A nanobody against an IrrE N-terminal-like domain, one swap at a time

The target is an IrrE N-terminal-like domain-containing protein from Pseudomonadaceae, possibly just one domain of it: MIVSTQKAVEFAKQALQLAWDGNLPVKPEVIAQALVVFKKDDATGAVENVPIRVRRQNSFSLGTASGQASLENTSEGWAYFCDYNGDEISYRNRFTVAHELGHVLLRHVHEGKNRLRDSTFGNSDPVERAANTFAAELIMPEQKVREMFIGSPTVQQLAEAFGVSNAAMSYRLQNLGLVR

The starting binder is a nanobody of 125 residues: DVQLVESGGGLVQPGGSLRLSCAASGFTSSLIAMGWFRQAPGKEREFIGAIVLSSGSTYYADSEQGRFTISRDNSKNTLYLQMNSLRPEDTAVYYCAKGGYDEDLETWVYGRNYWGQGTLVTVSS

A model of the two together, with the target as the first chain:
Amino acid sequence: MIVSTQKAVEFAKQALQLAWDGNLPVKPEVIAQALVVFKKDDATGAVENVPIRVRRQNSFSLGTASGQASLENTSEGWAYFCDYNGDEISYRNRFTVAHELGHVLLRHVHEGKNRLRDSTFGNSDPVERAANTFAAELIMPEQKVREMFIGSPTVQQLAEAFGVSNAAMSYRLQNLGLVR
Amino acid sequence: DVQLVESGGGLVQPGGSLRLSCAASGFTSSLIAMGWFRQAPGKEREFIGAIVLSSGSTYYADSEQGRFTISRDNSKNTLYLQMNSLRPEDTAVYYCAKGGYDEDLETWVYGRNYWGQGTLVTVSS
């Protein structure tokens, strides 16, 4: 599994290259469902394709978690699920789906650990940090943020364009070195 | 952008052979794997195999049972699928696709939005 933030950025950029139509806001559910994970079955050596599905859940199903990533055997075969809480606001849903997709593509969910519930993130949990880094790159792509920043927009204008909170966009701009 | 063009399909008798080609352009990443897929009438697209461009390693689905070989020509940016001992159930539209690969994970991911147009292979007596 991947816990490097540098690798998380690379994987997010690959997901964008493979599945993003270039429009804002980025729709991580569309990206996730346009991707397929190939994995080798360790026991048989066979290569299986595993689709990624996005699933709306609620606070009753998720409890205190904002979302979860899982690998489940369904009647149609194995699939990854990126679950989000439909009771939350849309920009939170978008971040949650991108975060859970990060867990899938960074291989935090696999046969030995087939469920990962996301309640809180500590700075000492590199797994969650990598997934957050992936999500930030996916929904606020660096190149697109830099292009739009040239026009001297307000944080609110950028946040609206990318479909994220003002706080998330402010943090992103600081991380990219565009503001102090 | 990656542009993918498949060719080499056609009508072949059972037991025959075909070599499919995939011309690719626009590569910008070292984490690229190229894959071959097929879609028979009324069925979902099926993975055939993949090649990791950085290492040359190949991976195949069990369904082809050793009859297919993936290779590439780096000087021409071309991916090949050599198909031998063809059977009527191999009749399908064959696609190549671009994907990402990481050796540490031994997994790869492909996007459904960036496939070639496909090339039809018909195997009939």
């Amino acid at each position: 599994m991947i816990v490097s933030t540098q690798k998380a950025v690379e994987f997010a950029k690959q997901a964008l290259q493979l599945a993003w139509d270039g429009n804002l806001p980025v729709k991580p559910e569309v990206i996730a469902q346009a991707l397929v994970v190939f994995k080798k079955d360790d026991a048989t050596g066979a290569v299986e394709n595993v689709p990624i599905r996005v699933r709306r859940q609620n606070s009753f199903s998720l409890g205190t978690a904002s979302g979860q990533a899982s690998l489940e055997n369904t009647s149609e075969g194995w699939a990854y699920f990126c679950d989000y809480n439909g009771d939350e606001i849309s920009y939170r849903n978008r971040f949650t789906v991108a975060h859970e997709l990060g867990h899938v593509l960074l291989r935090h969910v696999h046969e030995g650990k087939n469920r990962l519930r996301d309640s809180t993130f500590g700075n000492s949990d590199p797994v969650e940090r990598a997934a957050n880094t992936f999500a930030a790159e996916l929904i606020m792509p660096e190149q697109k943020v830099r292009e739009m920043f040239i026009g001297s927009p307000t944080v609110q204008q950028l946040a609206e364009a990318f479909g994220v909170s003002n706080a998330a966009m402010s943090y992103r701009l600081q991380n990219l070195g565009l503001v102090r | 952008d990656v542009q993918l063009v498949e060719s080499g399909g056609g009508l072949v008798q059972p037991g025959g052979s075909l070599r499919l080609s995939c011309a690719a352009s626009g590569f910008t990443s070292s984490l690229i794997a190229m894959g071959w897929f097929r879609q028979a009438p009324g069925k979902e697209r099926e993975f055939i195999g993949a090649i990791v461009l950085s290492s040359g390693s190949t991976y195949y689905a069990d369904s082809e049972q050793g009859r297919f070989t993936i290779s590439r020509d780096n000087s021409k940016n071309t991916l090949y699928l050599q198909m031998n001992s063809l059977r009527p159930e191999d009749t399908a539209v064959y696609y190549c696709a671009k994907g990402g690969y990481d050796e540490d994970l031994e997994t790869w991911v492909y996007g459904r939005n960036y496939w070639g147009q496909g090339t039809l292979v018909t195997v009939s007596s």

The site combines a target strand, which includes L35, V36 and F38, with a helical surface carrying F11, Q14, Q17 and L18. The nanobody's CDR3 loop pairs with the strand through backbone hydrogen bonds, while its framework residues F37 and F47 rest against target F38. Numbering runs sequentially along each chain and follows no antibody scheme.

All structures and changes in binding described here are computed, not measured. Each step makes one swap in the baseline, meaning the best design so far, and is compared with it.

1. What does R112->L do in the binder's CDR3? Prediction: binding stays about the same. Arginine makes a backbone hydrogen bond with target A34 and lies against A34 and V36, and leucine keeps all of this. In the starting design, a nonpolar side chain seems able to stand in for arginine's hydrocarbon stem. The baseline keeps R112.

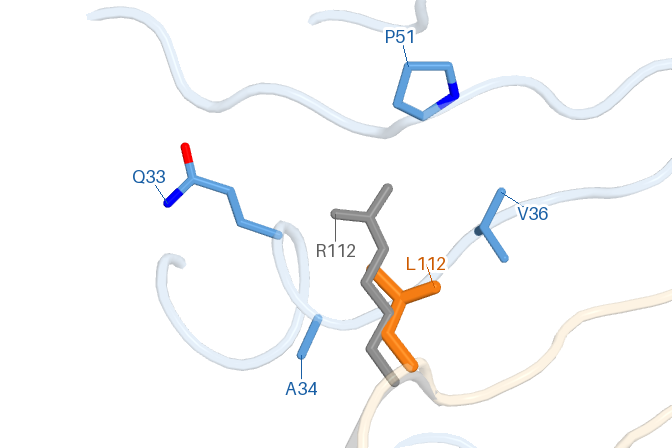
R112->L, with the old side chain in gray, the new one in orange, and target Q33, A34, V36 and P51 in blue. Throughout, dashed lines are the polar contacts of just the one model drawn; the text counts only contacts that most of the models share.

2. How does the design respond to Y110->L, also in CDR3? Prediction: the swap weakens binding. Tyrosine pairs its backbone with target V36 and rests against V36 and F38. The leucine variant cannot be placed reliably on the target, so its contacts are unknown, though the loss of a broad aromatic ring is a plausible cause. Y110 stays.

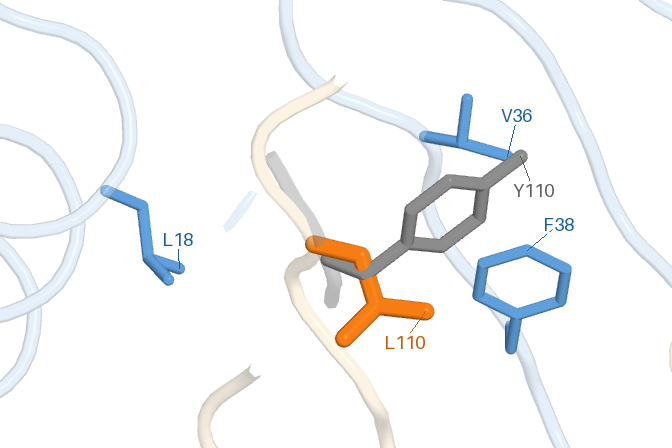
Y110->L, shown with target L18, V36 and F38.

3. What follows from L105->S in the binder's CDR3? Prediction: binding strengthens. Leucine touches target M1, I2, F11 and R107, whereas serine keeps only R107, and binder Y110 stops packing against target V36. These losses do not explain the gain, although a small polar residue may suit this part of the loop better. S105 enters the baseline.

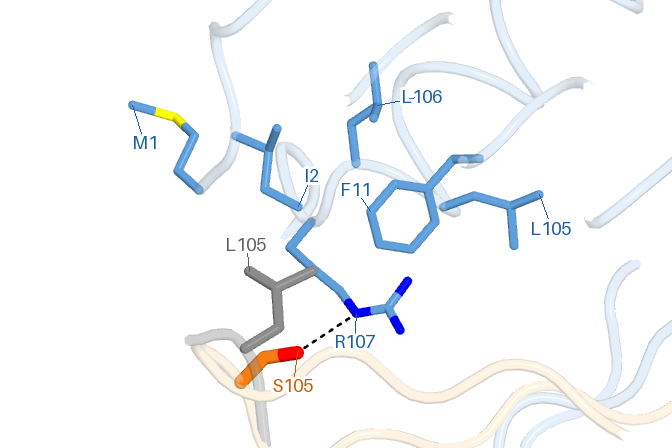
Binder L105->S, with the target's M1, I2, F11, L105, L106 and R107.

4. What about Y110->I, which puts a beta-branched side chain in CDR3? Prediction: this weakens binding. In the baseline, tyrosine has its backbone bond to target V36 and leans on F38. As with leucine, no dependable pose emerges for isoleucine, which suggests that hydrophobic character alone cannot replace the tyrosine. The swap is dropped.

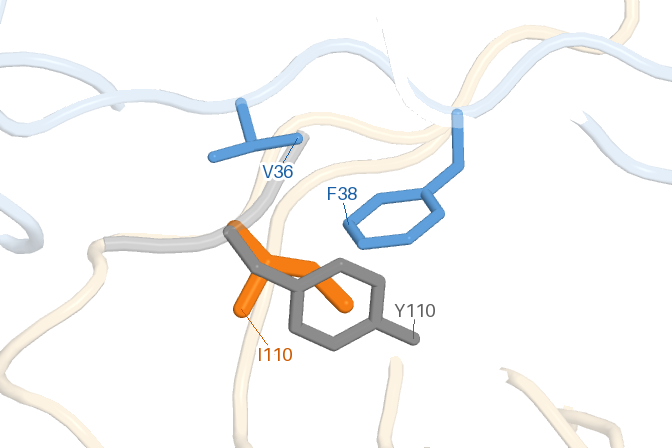
Y110->I beside target V36 and F38.

5. What happens when G111->N gives a CDR3 glycine a side chain? Prediction: the swap strengthens binding. Glycine only grazes target L18, A34 and L35. Asparagine forms a hydrogen bond to the backbone of L18, and binder Y110 regains its packing against target V36. The short amide probably ties the strand-paired loop to the neighbouring helix. N111 is carried forward with S105.

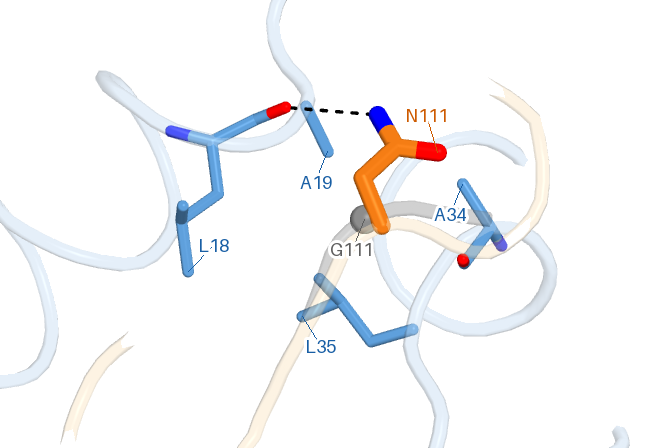
G111->N among target L18, A19, A34 and L35.

6. How does V109->F in CDR3 fare? Prediction: binding is essentially unchanged. Valine contacts the target's L35 and L105. Phenylalanine keeps both and also reaches F11, Q14, L18 and V37, while binder S30 gains a hydrogen bond to target Q17. This largely nonpolar patch appears to have room for a ring, but the added contact brings no clear benefit. V109 remains.

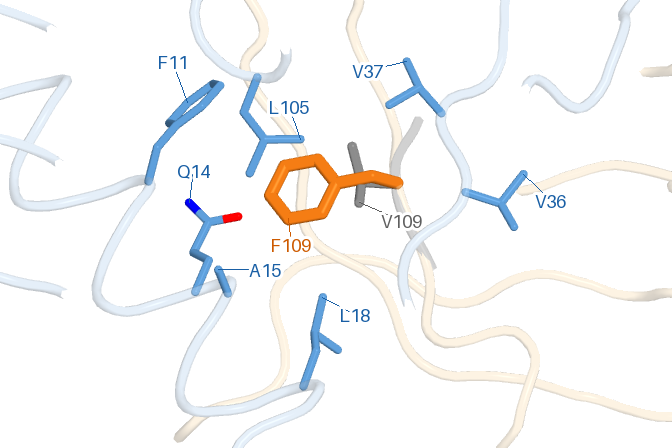
V109->F, with target residues including F11, Q14, L18, V37 and L105.

7. What is the effect of F27->N in CDR1? Prediction: there is little change in binding. Neither residue holds a lasting contact with the target, which may be why such different side chains are tolerated. Elsewhere, binder S30 gains a hydrogen bond to target Q17, and binder R112 comes near the similarly charged target R53. The baseline stands.

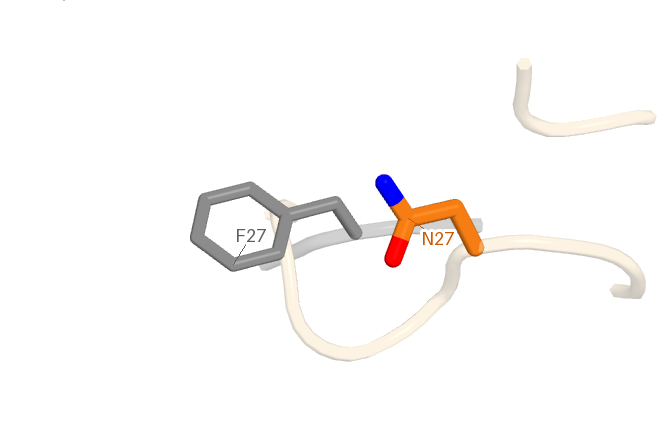
F27->N, with the old binder laid onto the new pose and no target residue near enough to draw.

8. And K98->F, at the start of CDR3? Prediction: binding holds about level. Lysine and phenylalanine both lie against target L18, and the variant adds a hydrogen bond from binder T28 to target Q17. Either lysine's carbon chain or an aromatic ring can apparently supply the nonpolar surface that meets this leucine. K98 is retained.

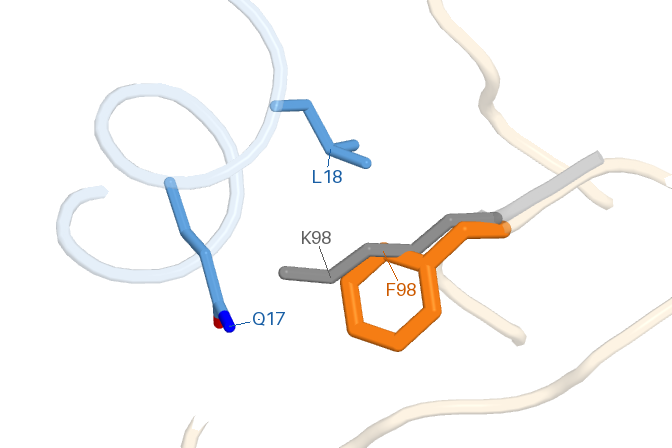
K98->F next to target Q17 and L18.

9. What does the shorter side chain of R112->T do in CDR3? Prediction: it weakens binding. The backbone hydrogen bond with target A34 survives, but arginine's packing against A34 and V36 disappears. Threonine is probably too short to cover that surface, so the side chain seems to matter beyond the backbone pairing. The baseline keeps arginine.

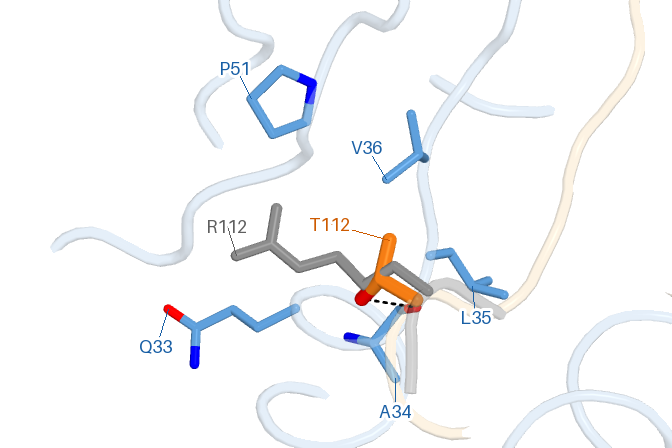
R112->T, shown with target Q33, A34, L35, V36 and P51.

10. How does CDR3 respond to N111->W? Prediction: binding weakens sharply. The hydrogen bond to the target's L18 backbone is lost and the pose shifts, leaving W111 paired with the backbone of target V36. Binder R112 loses its backbone bond with target A34, and binder F37 and V109 come away from target F38 and L35, respectively. The indole is likely too bulky for the original arrangement. N111 stays.

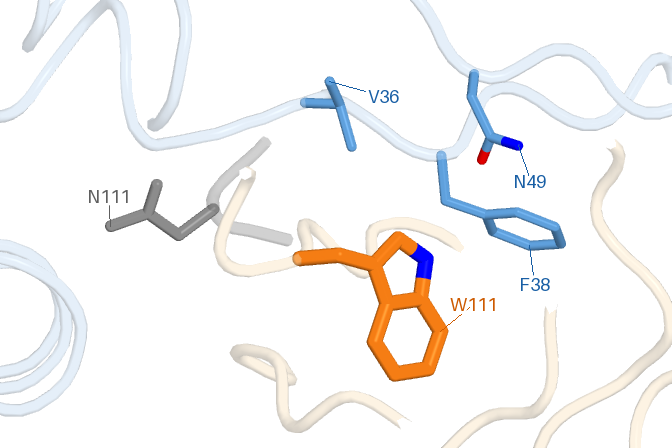
N111->W, with the old binder laid onto the new pose, beside target V36, F38 and N49.

11. What comes of N111->P at the same position? Prediction: proline weakens binding. It rests against target L18 but lacks asparagine's hydrogen bond to that residue's backbone, and binder Y110 no longer packs against target V36. Proline has no hydrogen to donate and restricts the loop's shape, and either could contribute. The baseline is unchanged.

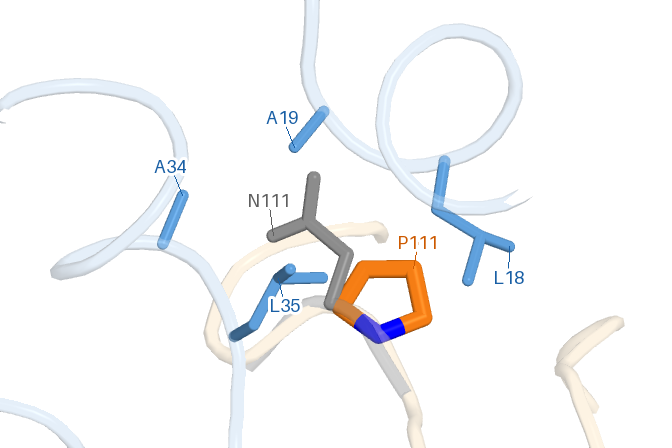
N111->P among target L18, A19, A34 and L35.

12. What if N111->T trades one small polar residue for another? Prediction: the swap greatly weakens binding. Threonine touches target L18 and hydrogen-bonds to the backbone of A34, in place of asparagine's bond to the L18 backbone. The reach and partner of the polar group therefore seem to count for more than polarity itself. Asparagine is kept.

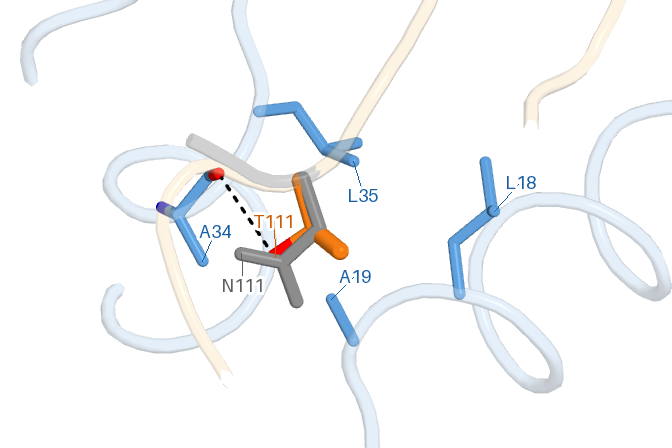
N111->T, with target L18, A19, A34 and L35 drawn.

13. What does R112->L do in a baseline that now carries S105 and N111? Prediction: binding weakens greatly, unlike in step 1. Leucine keeps the backbone bond with target A34 and the contact with V36, but this time loses the packing against A34. Threonine lost that packing too, so it may matter, though it hardly explains the size of this drop. A swap tolerated in one sequence can be costly in a close relative. R112 remains.

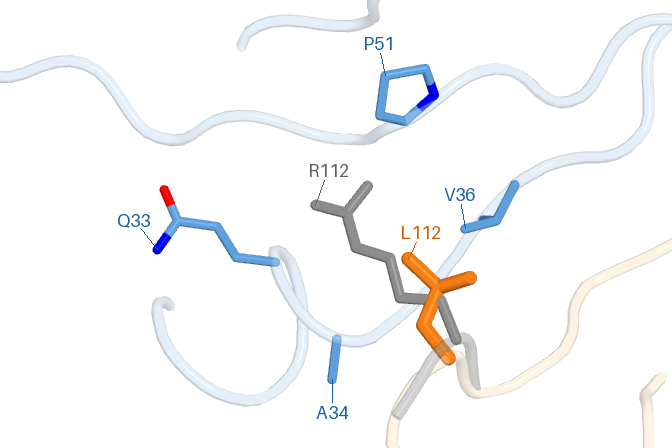
R112->L alongside target Q33, A34, V36 and P51.

14. What does G99->L do near the base of CDR3? Prediction: it strengthens binding by a wide margin. Glycine only brushes target L18, and leucine makes similarly light contact with L18 and F38. Binder V109 gains target L18 and loses target L105, while binder T107 leaves target R107. The direct contacts do not account for so large a gain; leucine may instead support the loop's bound shape. L99 joins the baseline.

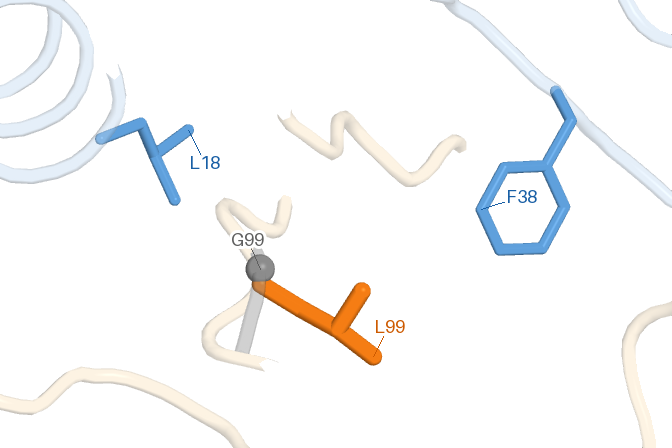
G99->L, shown with target L18 and F38.

15. How does I32->N in CDR1 compare with the baseline? Prediction: binding is much the same. Isoleucine sits against target Q14, which asparagine scarcely reaches, and the backbone of binder Y101 loses its hydrogen bond to Q14 as well. These contacts with the helix appear to contribute little. I32 stays in place.

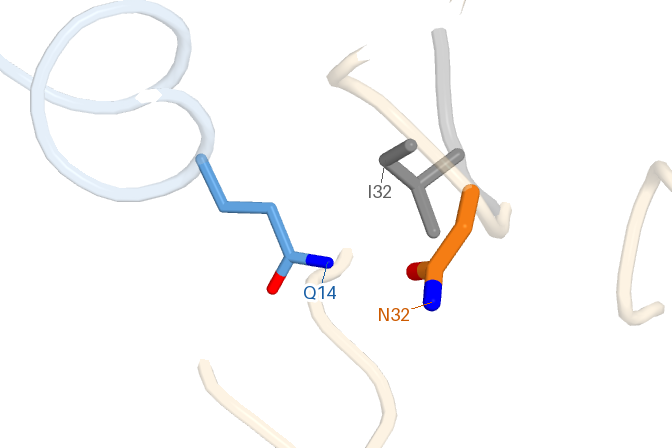
I32->N beside target Q14.

16. What happens with a larger aromatic ring in CDR3, Y110->W? Prediction: binding weakens markedly. Tryptophan keeps the backbone bond and packing with target V36, and both touches and hydrogen-bonds to N49. However, it gives up tyrosine's contact with target F38, as does binder F37. New contacts from binder S30 to target Q17 and binder V109 to target L105 do not compensate. Disruption of the aromatic cluster around F38 is a likely cause, and Y110 is kept.

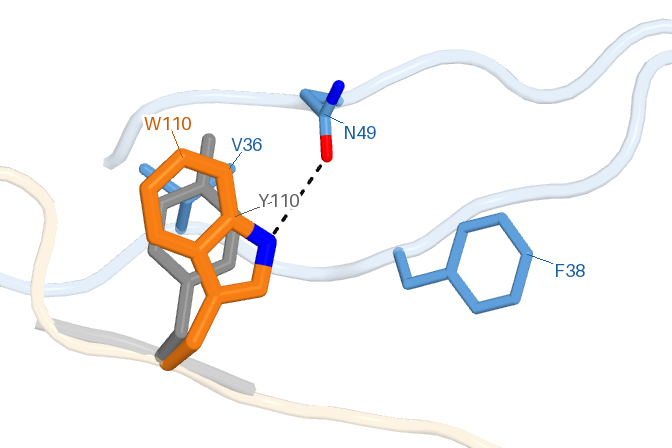
Y110->W, with target V36, F38 and N49.

17. Where does L99->V in CDR3 leave the design? Prediction: the swap weakens binding. Valine actually packs against target F38, where leucine only skims L18 and F38, and binder T107 regains target R107. Again the contacts do not explain the outcome. Since leucine outranks both glycine and valine, its longer side chain may fill space under the loop better. The baseline keeps L99.

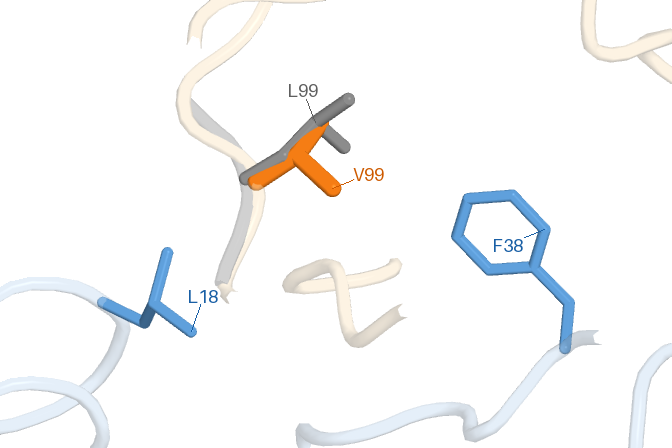
L99->V near target L18 and F38.

18. What does a flexible, nonpolar side chain do in CDR3 with N111->M? Prediction: binding weakens substantially. Methionine lies against target L18 and A19 but loses the hydrogen bond to the L18 backbone. Binder K98 picks up both packing and a hydrogen bond there, while binder R112 loses its packing against target A34. Neither the added nonpolar contact nor a bond from another position seems to replace asparagine's. The swap is not kept.

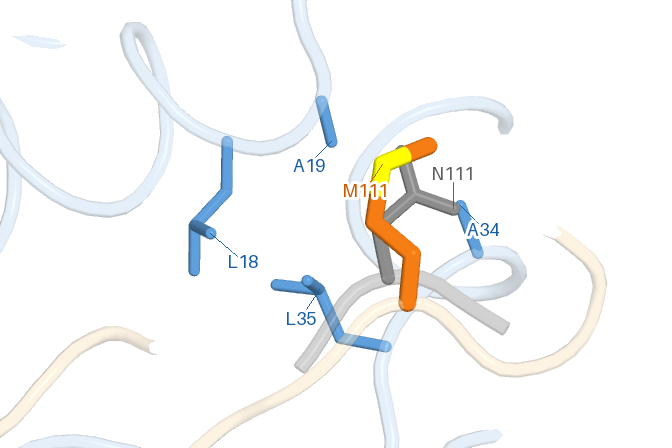
N111->M among target L18, A19, A34 and L35.

The best design overall is the baseline from step 14, which carries G99->L, L105->S and G111->N. It is predicted to bind far more strongly than the start, and its interface is modelled with confidence.

Its sequence is: DVQLVESGGGLVQPGGSLRLSCAASGFTSSLIAMGWFRQAPGKEREFIGAIVLSSGSTYYADSEQGRFTISRDNSKNTLYLQMNSLRPEDTAVYYCAKLGYDEDSETWVYNRNYWGQGTLVTVSS

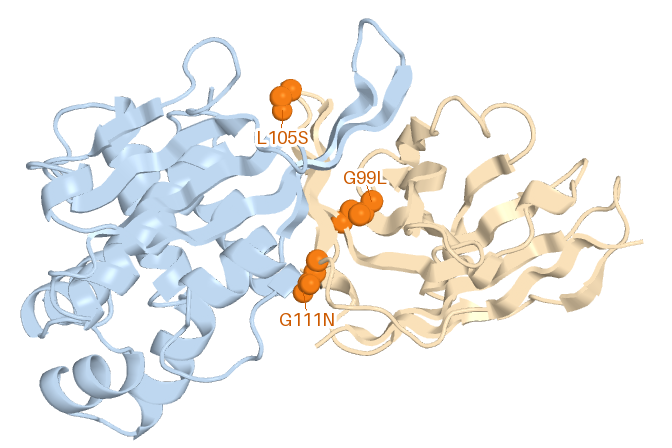
The whole final complex, with the target in pale blue, the binder in pale orange, and the side chains that differ from the start as orange spheres.

The predictions favor a binder whose CDR3 runs along the target's strand, with the backbones of binder W108, Y110 and R112 bonded to target F38, V36 and A34. Aromatic side chains at binder positions 37, 47, 108 and 110 gather around target F38. At 110, tyrosine is preferred over leucine, isoleucine and tryptophan. At 111, asparagine, which bonds to the target's L18 backbone, outranks everything else tried. At 112, arginine's long side chain covers target A34 and V36 and is the safest choice, despite the nearby positive charge of target R53.

The predictions also favor leucine at binder position 99 and serine over leucine at 105, for reasons the contacts leave open. Binder positions 27, 32, 98 and 109 each tolerate the one alternative tried. The swaps to avoid are those that loosen the cluster around target F38, uncover target A34, or trade the hydrogen bond of binder N111 for bulk or a different partner. On this surface, extra contact alone is a poor guide to predicted binding.